# A nanobody against a Streptomyces SH3 domain-containing protein

The starting design was a nanobody (VHH) modelled against an SH3 domain-containing protein from Streptomyces, possibly a single domain of it. All structures and binding effects described here were computed, and none were measured.

Target: MATAGALVLGGAVATASTASAAPNSKSCTSKPPAIDVHTYVETSNVKFRTGPSTKYTAKGLLTKGTKVYQPCQKGAWSYIKVTSGAHKGEKGWVAGQYLAIHMVLD

Starting nanobody: QVKLEESGGGLVQAGGSLRLSCAASGRSGRLLLAGWFRQTPGKERELVAAIDLSEDKTHYADSVKGRFTISRDNAKSTVYLQMNSLKPEDTAVYYCAAYFPGWGIWYWGPGTQVTVSS

Numbering runs sequentially along each chain rather than following an antibody scheme.

The nanobody's framework residues F37 and W108, with A50 and A97, covered the target's P33–I35 loop. In CDR1, L32 and L33 lay against target strand residue I101. Farther along, CDR2 residues D52, E55 and H59 met target H102 and M103, with D52 hydrogen-bonding to the M103 backbone.

In CDR3, Y99 touched target I101 and hydrogen-bonded to the target L99 backbone, while I105 rested on target Q73, G75 and A76. Binder W106 spanned target P32, P33, I35 and I101, and its backbone bonded to Q73.

Each mutant was made from, and compared with, the working design, meaning the best so far.

## 1. E55L

The E55L mutant ranked level with the starting design. Leucine lay against target H102 as glutamate had, suggesting that this CDR2 contact did not depend on a negative charge.

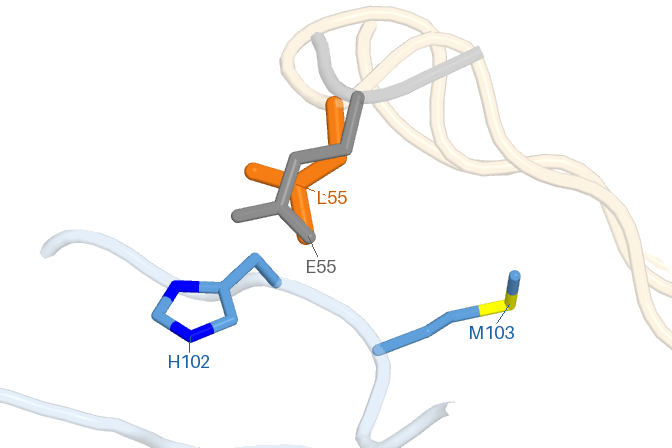
E55L beside target H102 and M103, with the old side chain gray, the new one orange and target residues blue, as in all close-ups. Throughout, dashed lines are the polar contacts of just the one model drawn; a bond that most other predictions lack is treated as absent in the text.

## 2. I105H

I105H was predicted to be harmless. Histidine kept the CDR3 contacts with target G75 and A76 but let go of Q73, and binder L32 slipped off target I101. This loop surface apparently tolerated a more polar partner.

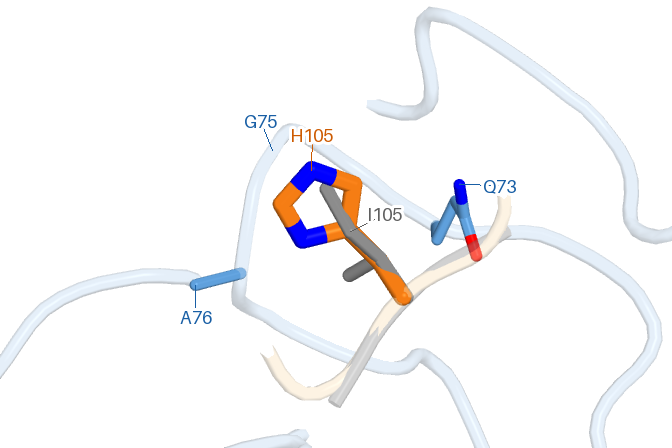
I105H with target Q73, G75 and A76.

## 3. L33M/K57V

With L33M/K57V, the modelled interface held steady. The longer, flexible methionine reached beyond target I101 to V37, H102 and M103. In CDR2, valine settled against target M103 and L105, where lysine had only grazed M103. Binder L32 lost its contact, and the wider nonpolar coverage brought no net gain.

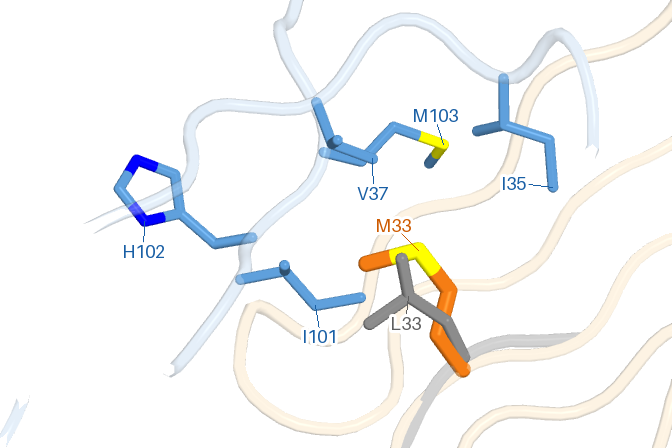
L33M with target V37 and I101–M103.

## 4. K57R

K57R left the ranking essentially unchanged. Arginine hydrogen-bonded to the target M103 backbone and lay along M103 and L105. Binder L32 and E55 lost their contacts, perhaps offsetting these additions.

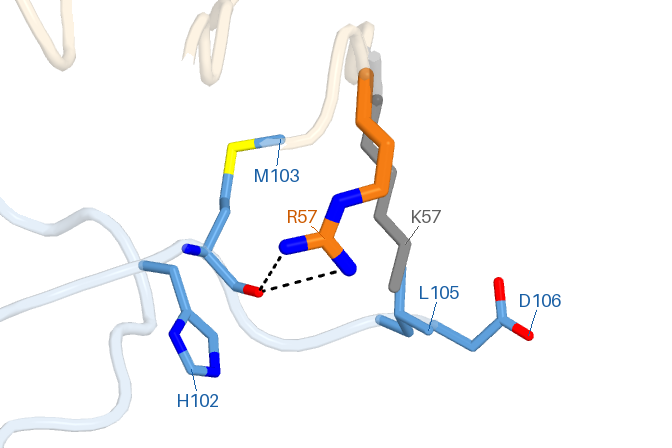
K57R with target H102, M103, L105 and D106.

## 5. L33N/W106Y

The L33N/W106Y mutant ranked worse. Asparagine exchanged leucine's nonpolar contact with target I101 for a bond to its backbone, and touched M103. Tyrosine kept most of tryptophan's partners but missed target I35, which binder L47 now met. Binder L32 and E55 disengaged, and F37 lost target A34. Poorer coverage of the hydrophobic surface was a plausible cause, with either mutation possibly responsible.

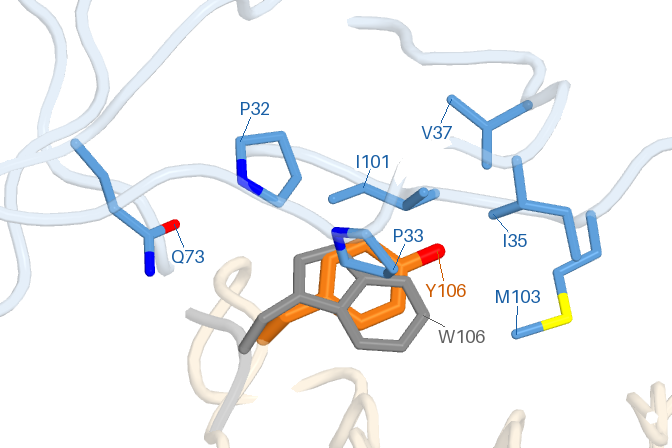
W106Y with target P32, P33, I35 and I101.

## 6. S54D/K57R

Together, S54D/K57R were predicted to be harmless. Serine had only brushed target H102, and aspartate found no lasting partner. Arginine leaned on target L105 without its earlier hydrogen bond, and binder L32 and E55 again lost contact. The ranking seemed insensitive to these CDR2 details.

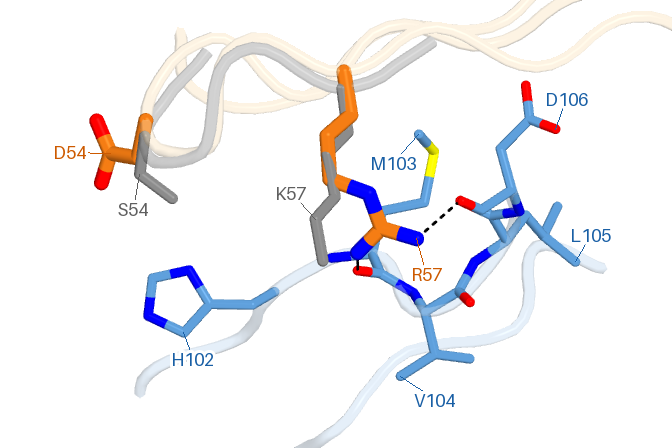
S54D/K57R beside target H102–D106.

## 7. L32F/L33M

L32F/L33M ranked neither better nor worse. Phenylalanine preserved leucine's contact with target I101, while methionine again spread over V37 and I101–M103. Even with position 32 still engaged, extra hydrophobic bulk in CDR1 offered no advantage.

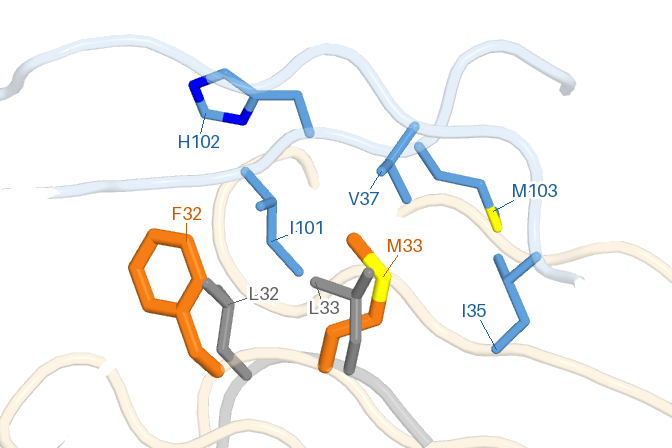
L32F/L33M with target V37 and I101–M103.

## 8. L33Y/G104F

The modelled interface was about as good after L33Y/G104F. Tyrosine covered target I101–M103 and hydrogen-bonded to the I101 and M103 backbones. In CDR3, phenylalanine reached target Q70, G96 and L99, where glycine had skimmed S78, G96 and Q97. However, binder D52 lost its hold on target M103 and L32 disengaged, so gains and losses may have cancelled.

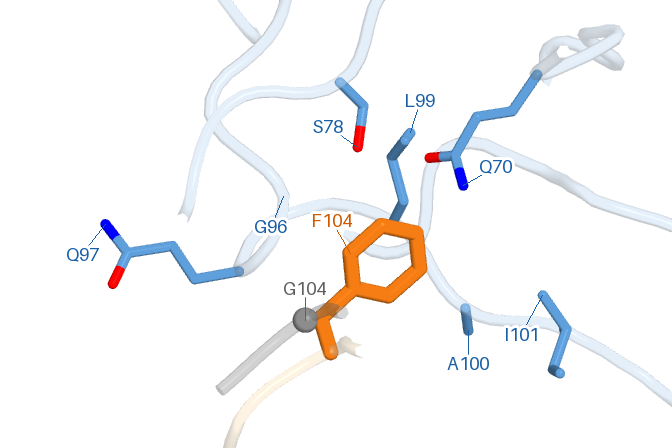
G104F with target Q70, G96 and L99.

## 9. K57T/Y99H

K57T/Y99H made no appreciable difference to the ranking. Threonine touched target L105. Histidine stayed on target I101 but lacked tyrosine's bond to the L99 backbone, suggesting that this bond was dispensable. Binder L33 gained target M103, while L32, E55 and I105 shed contacts.

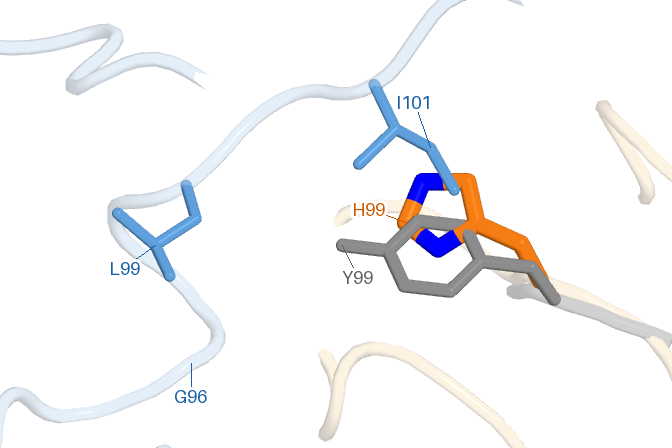
Y99H with target G96, L99 and I101.

## 10. K57Y/W106H

K57Y/W106H was predicted to be severely harmful. The mutant had no reliable binding orientation, so its contacts could not be read. Position 57 had accepted several substitutions, making the loss of tryptophan's broad face against target P32, P33, I35 and I101 the likelier cause, though neither mutation was tested alone.

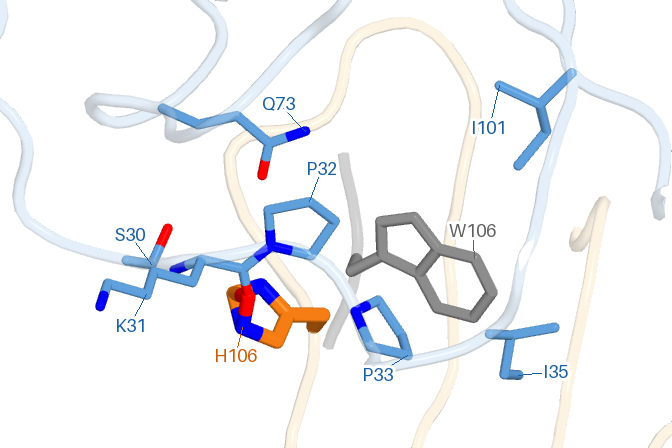
W106H with target P32, P33, I35 and I101.

## 11. Y99W/W103E

With Y99W/W103E, the modelled interface improved, and this mutant became the working design. The new tryptophan gave up tyrosine's hydrogen bond but laid its larger ring across target L99, A100 and I101. Binder W103 had scarcely reached target A76, whereas E103 formed a backbone-to-backbone hydrogen bond with target Q97. Binder L33 gained target M103 as L32 disengaged. Broader packing, a repositioned CDR3 or both could have accounted for the gain.

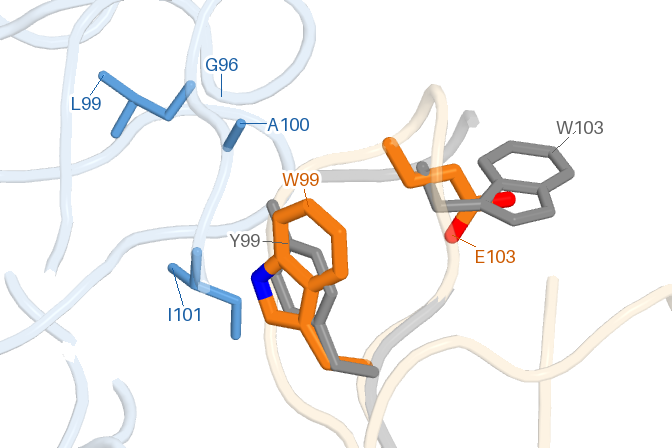
Y99W/W103E with target G96 and L99–I101.

## 12. L33V/I105Q

L33V/I105Q ranked far worse than the new working design. No dependable complex emerged. Leucine had covered target I101 and M103, and isoleucine had met target Q73, G75 and A76. The shorter valine or the polar glutamine might have disturbed these contacts, but this mutant could not distinguish between them.

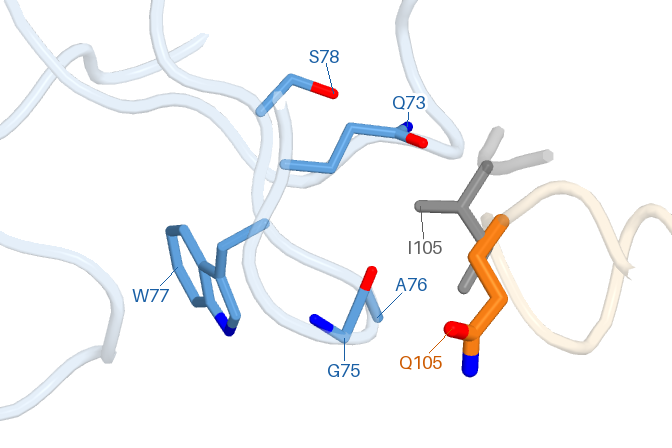
I105Q with target Q73, G75 and A76.

## 13. D52S/I105D

The modelled interface deteriorated sharply with D52S/I105D. Again the nanobody's placement was uncertain. Serine may have been too short to keep aspartate's bond to the target M103 backbone. Alternatively, a charge at position 105 may have suited the uncharged target Q73–A76 loop poorly.

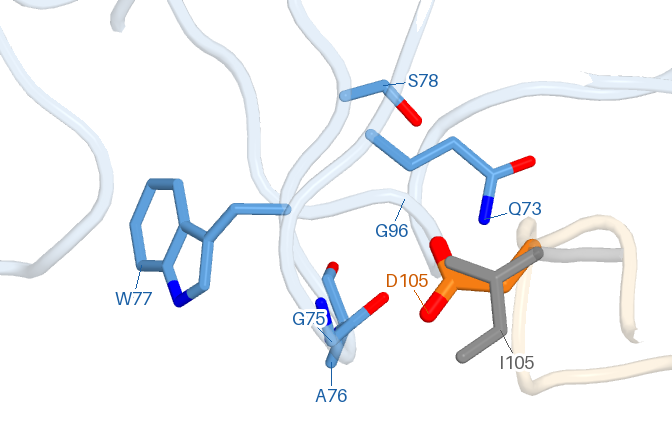
I105D with target Q73, G75 and A76.

## 14. G104K

G104K was predicted to be harmful. Glycine had made only glancing contacts, whereas lysine formed a salt bridge with target E42, lay against Q97 and bonded to its backbone. Yet binder W99 lost target L99, and I105 lost target Q73. The new polar interactions apparently did not repay the disturbance to neighbouring CDR3 residues.

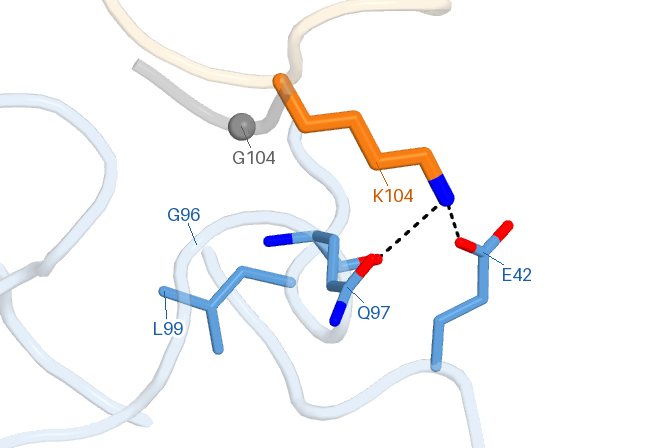
G104K with target E42, G96, Q97 and L99.

## 15. S54V/P101R

S54V/P101R ranked better and was carried forward. Valine had no persistent partner, where serine had brushed target H102. In CDR3, arginine only grazed target E42, replacing a proline with no steady contact. Elsewhere, binder K57 and H59 gained hydrogen bonds to the backbones of target L105 and D106, respectively, while A50 lost target I35 and I105 lost G75. The mutated residues' own contacts did not explain the gain, which may have been indirect.

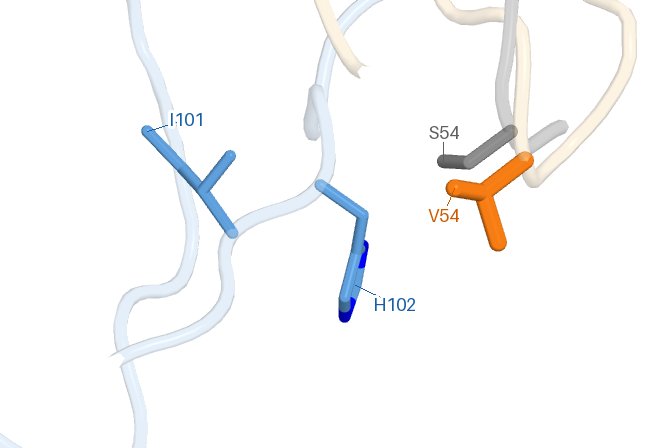
S54V with target I101 and H102.

## 16. H59I/G104A

After H59I/G104A, the modelled interface deteriorated greatly. Isoleucine remained against target M103 and L105 but could not make histidine's bond to the D106 backbone. Binder K57 lost its bonds to the target M103 and L105 backbones and its salt bridge with D106. Alanine touched target G96 and L99, and its backbone bonded to S78. Either the lost CDR2 bonds or a less flexible CDR3 could have been responsible.

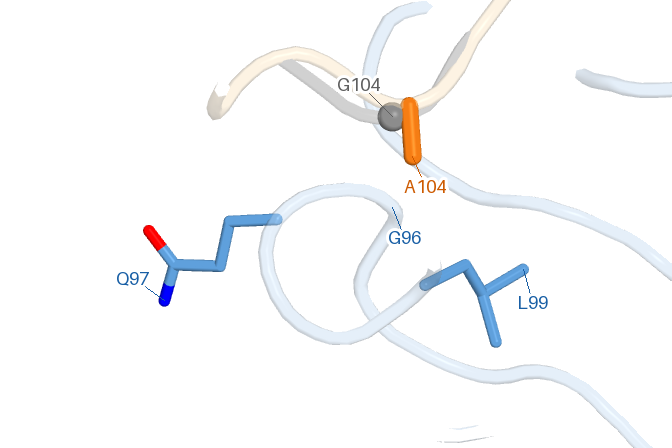
G104A with target G96, Q97 and L99.

## 17. I105Q

On its own, I105Q was predicted to be helpful, and it joined the working design. Glutamine rested on target G75, where isoleucine had touched Q73 and A76. Binder A50 regained target I35, while K57 traded its hydrogen bonds and salt bridge for packing against target L105.

A neutral polar side chain may have suited this loop, although the contacts offered no clear explanation. The result also cast suspicion on L33V in mutant 12, with the caveat that S54V/P101R had since been added.

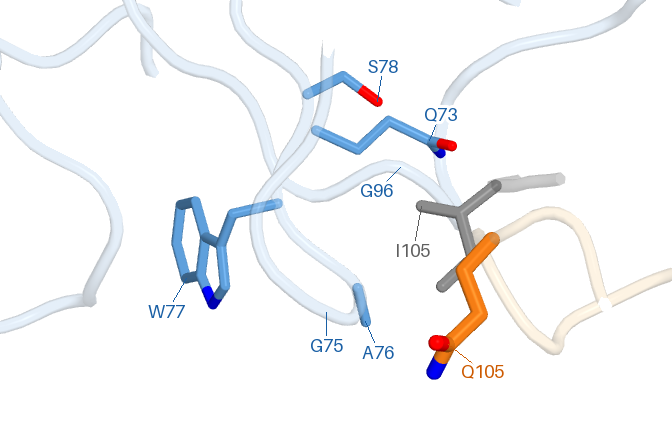
I105Q with target Q73, G75, A76 and S78.

## 18. W99V/G102H

The W99V/G102H mutant ranked much worse. Valine still touched target I101, and histidine, like glycine, barely reached target Q97. Binder Q105 gained a hydrogen bond to target Q73, but F37, A50 and K57 lost target A34, I35 and L105, respectively. Removing the aromatic ring or restricting the CDR3 backbone may have shifted the whole nanobody.

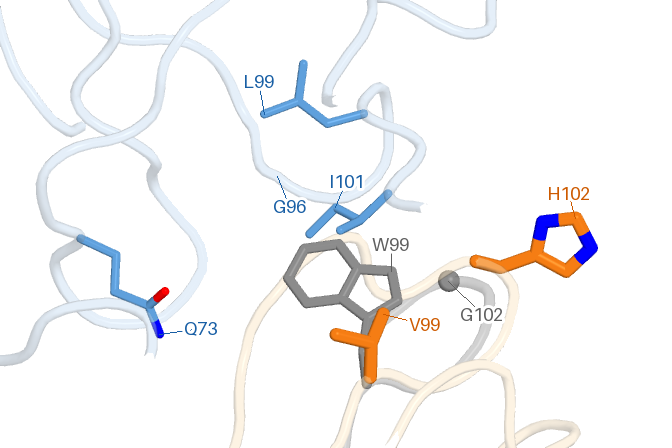
W99V/G102H with target Q73, G96, L99 and I101.

## 19. T58S/G104N

T58S/G104N was predicted to be very harmful. Serine, like threonine, only skimmed target M103. Asparagine pressed against target G96 and Q97, where glycine had lightly touched these and Q73, G75, A76 and S78. The contacts explained little. Glycine's conformational freedom may have mattered, although T58S was not excluded and phenylalanine had been tolerated at 104 alongside L33Y in the starting design.

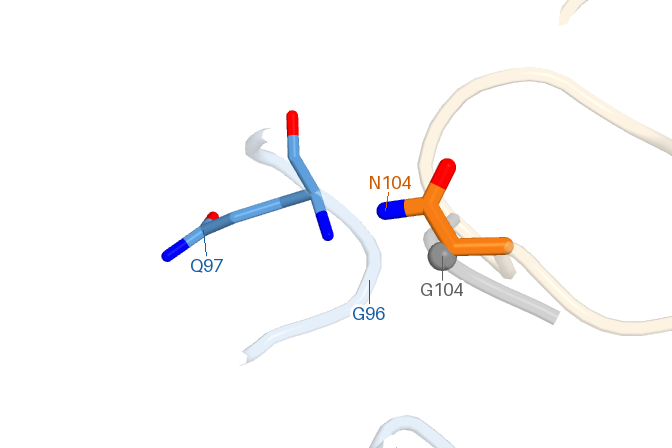
G104N with target G96 and Q97.

## The final design

Mutant 17 was the best overall, carrying S54V/Y99W/P101R/W103E/I105Q. It ranked far better than the start, and its predicted interface was of moderate confidence.

Final nanobody: QVKLEESGGGLVQAGGSLRLSCAASGRSGRLLLAGWFRQTPGKERELVAAIDLVEDKTHYADSVKGRFTISRDNAKSTVYLQMNSLKPEDTAVYYCAAWFRGEGQWYWGPGTQVTVSS

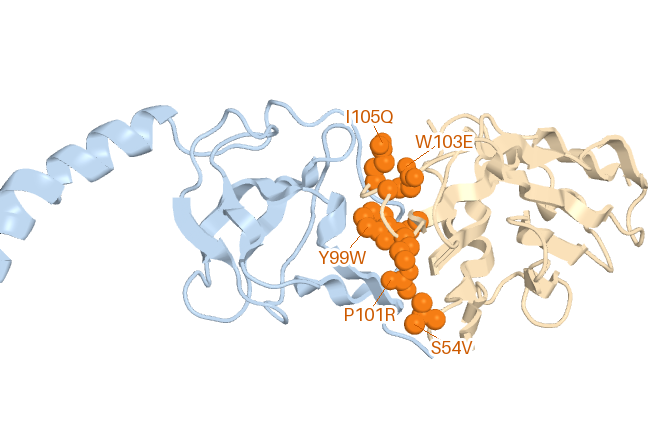
The whole final complex, with the target pale blue, the nanobody pale orange and side chains that differ from the start as orange spheres.

## What this target wants from a binder

The predictions favored broad nonpolar coverage of target P32–I35 and I101–M103. Binder W106 bridged the two patches, supported by F37, A50, A97 and W108 on the loop and by L33 and W99 on the strand. Tryptophan was favored at 106, an aromatic ring at 99, and leucine or a larger residue such as methionine at 33. Binder D52 supplied a hydrogen bond to the target M103 backbone.

Around this core, the predictions favored neutral, polar glutamine at binder position 105, with glycine the safest choice at 104. V54, R101 and E103 belonged to successful pairs, but their individual value was unresolved. Positions 32, 55 and 57 tolerated substitution.

The predictions argued against lysine at 104. On weaker evidence from paired mutations, they also disfavored shrinking residues 33 or 106, putting valine at 99 or aspartate at 105, and replacing D52, H59 or G102. Extra contacts often brought no predicted benefit, particularly when existing ones were displaced.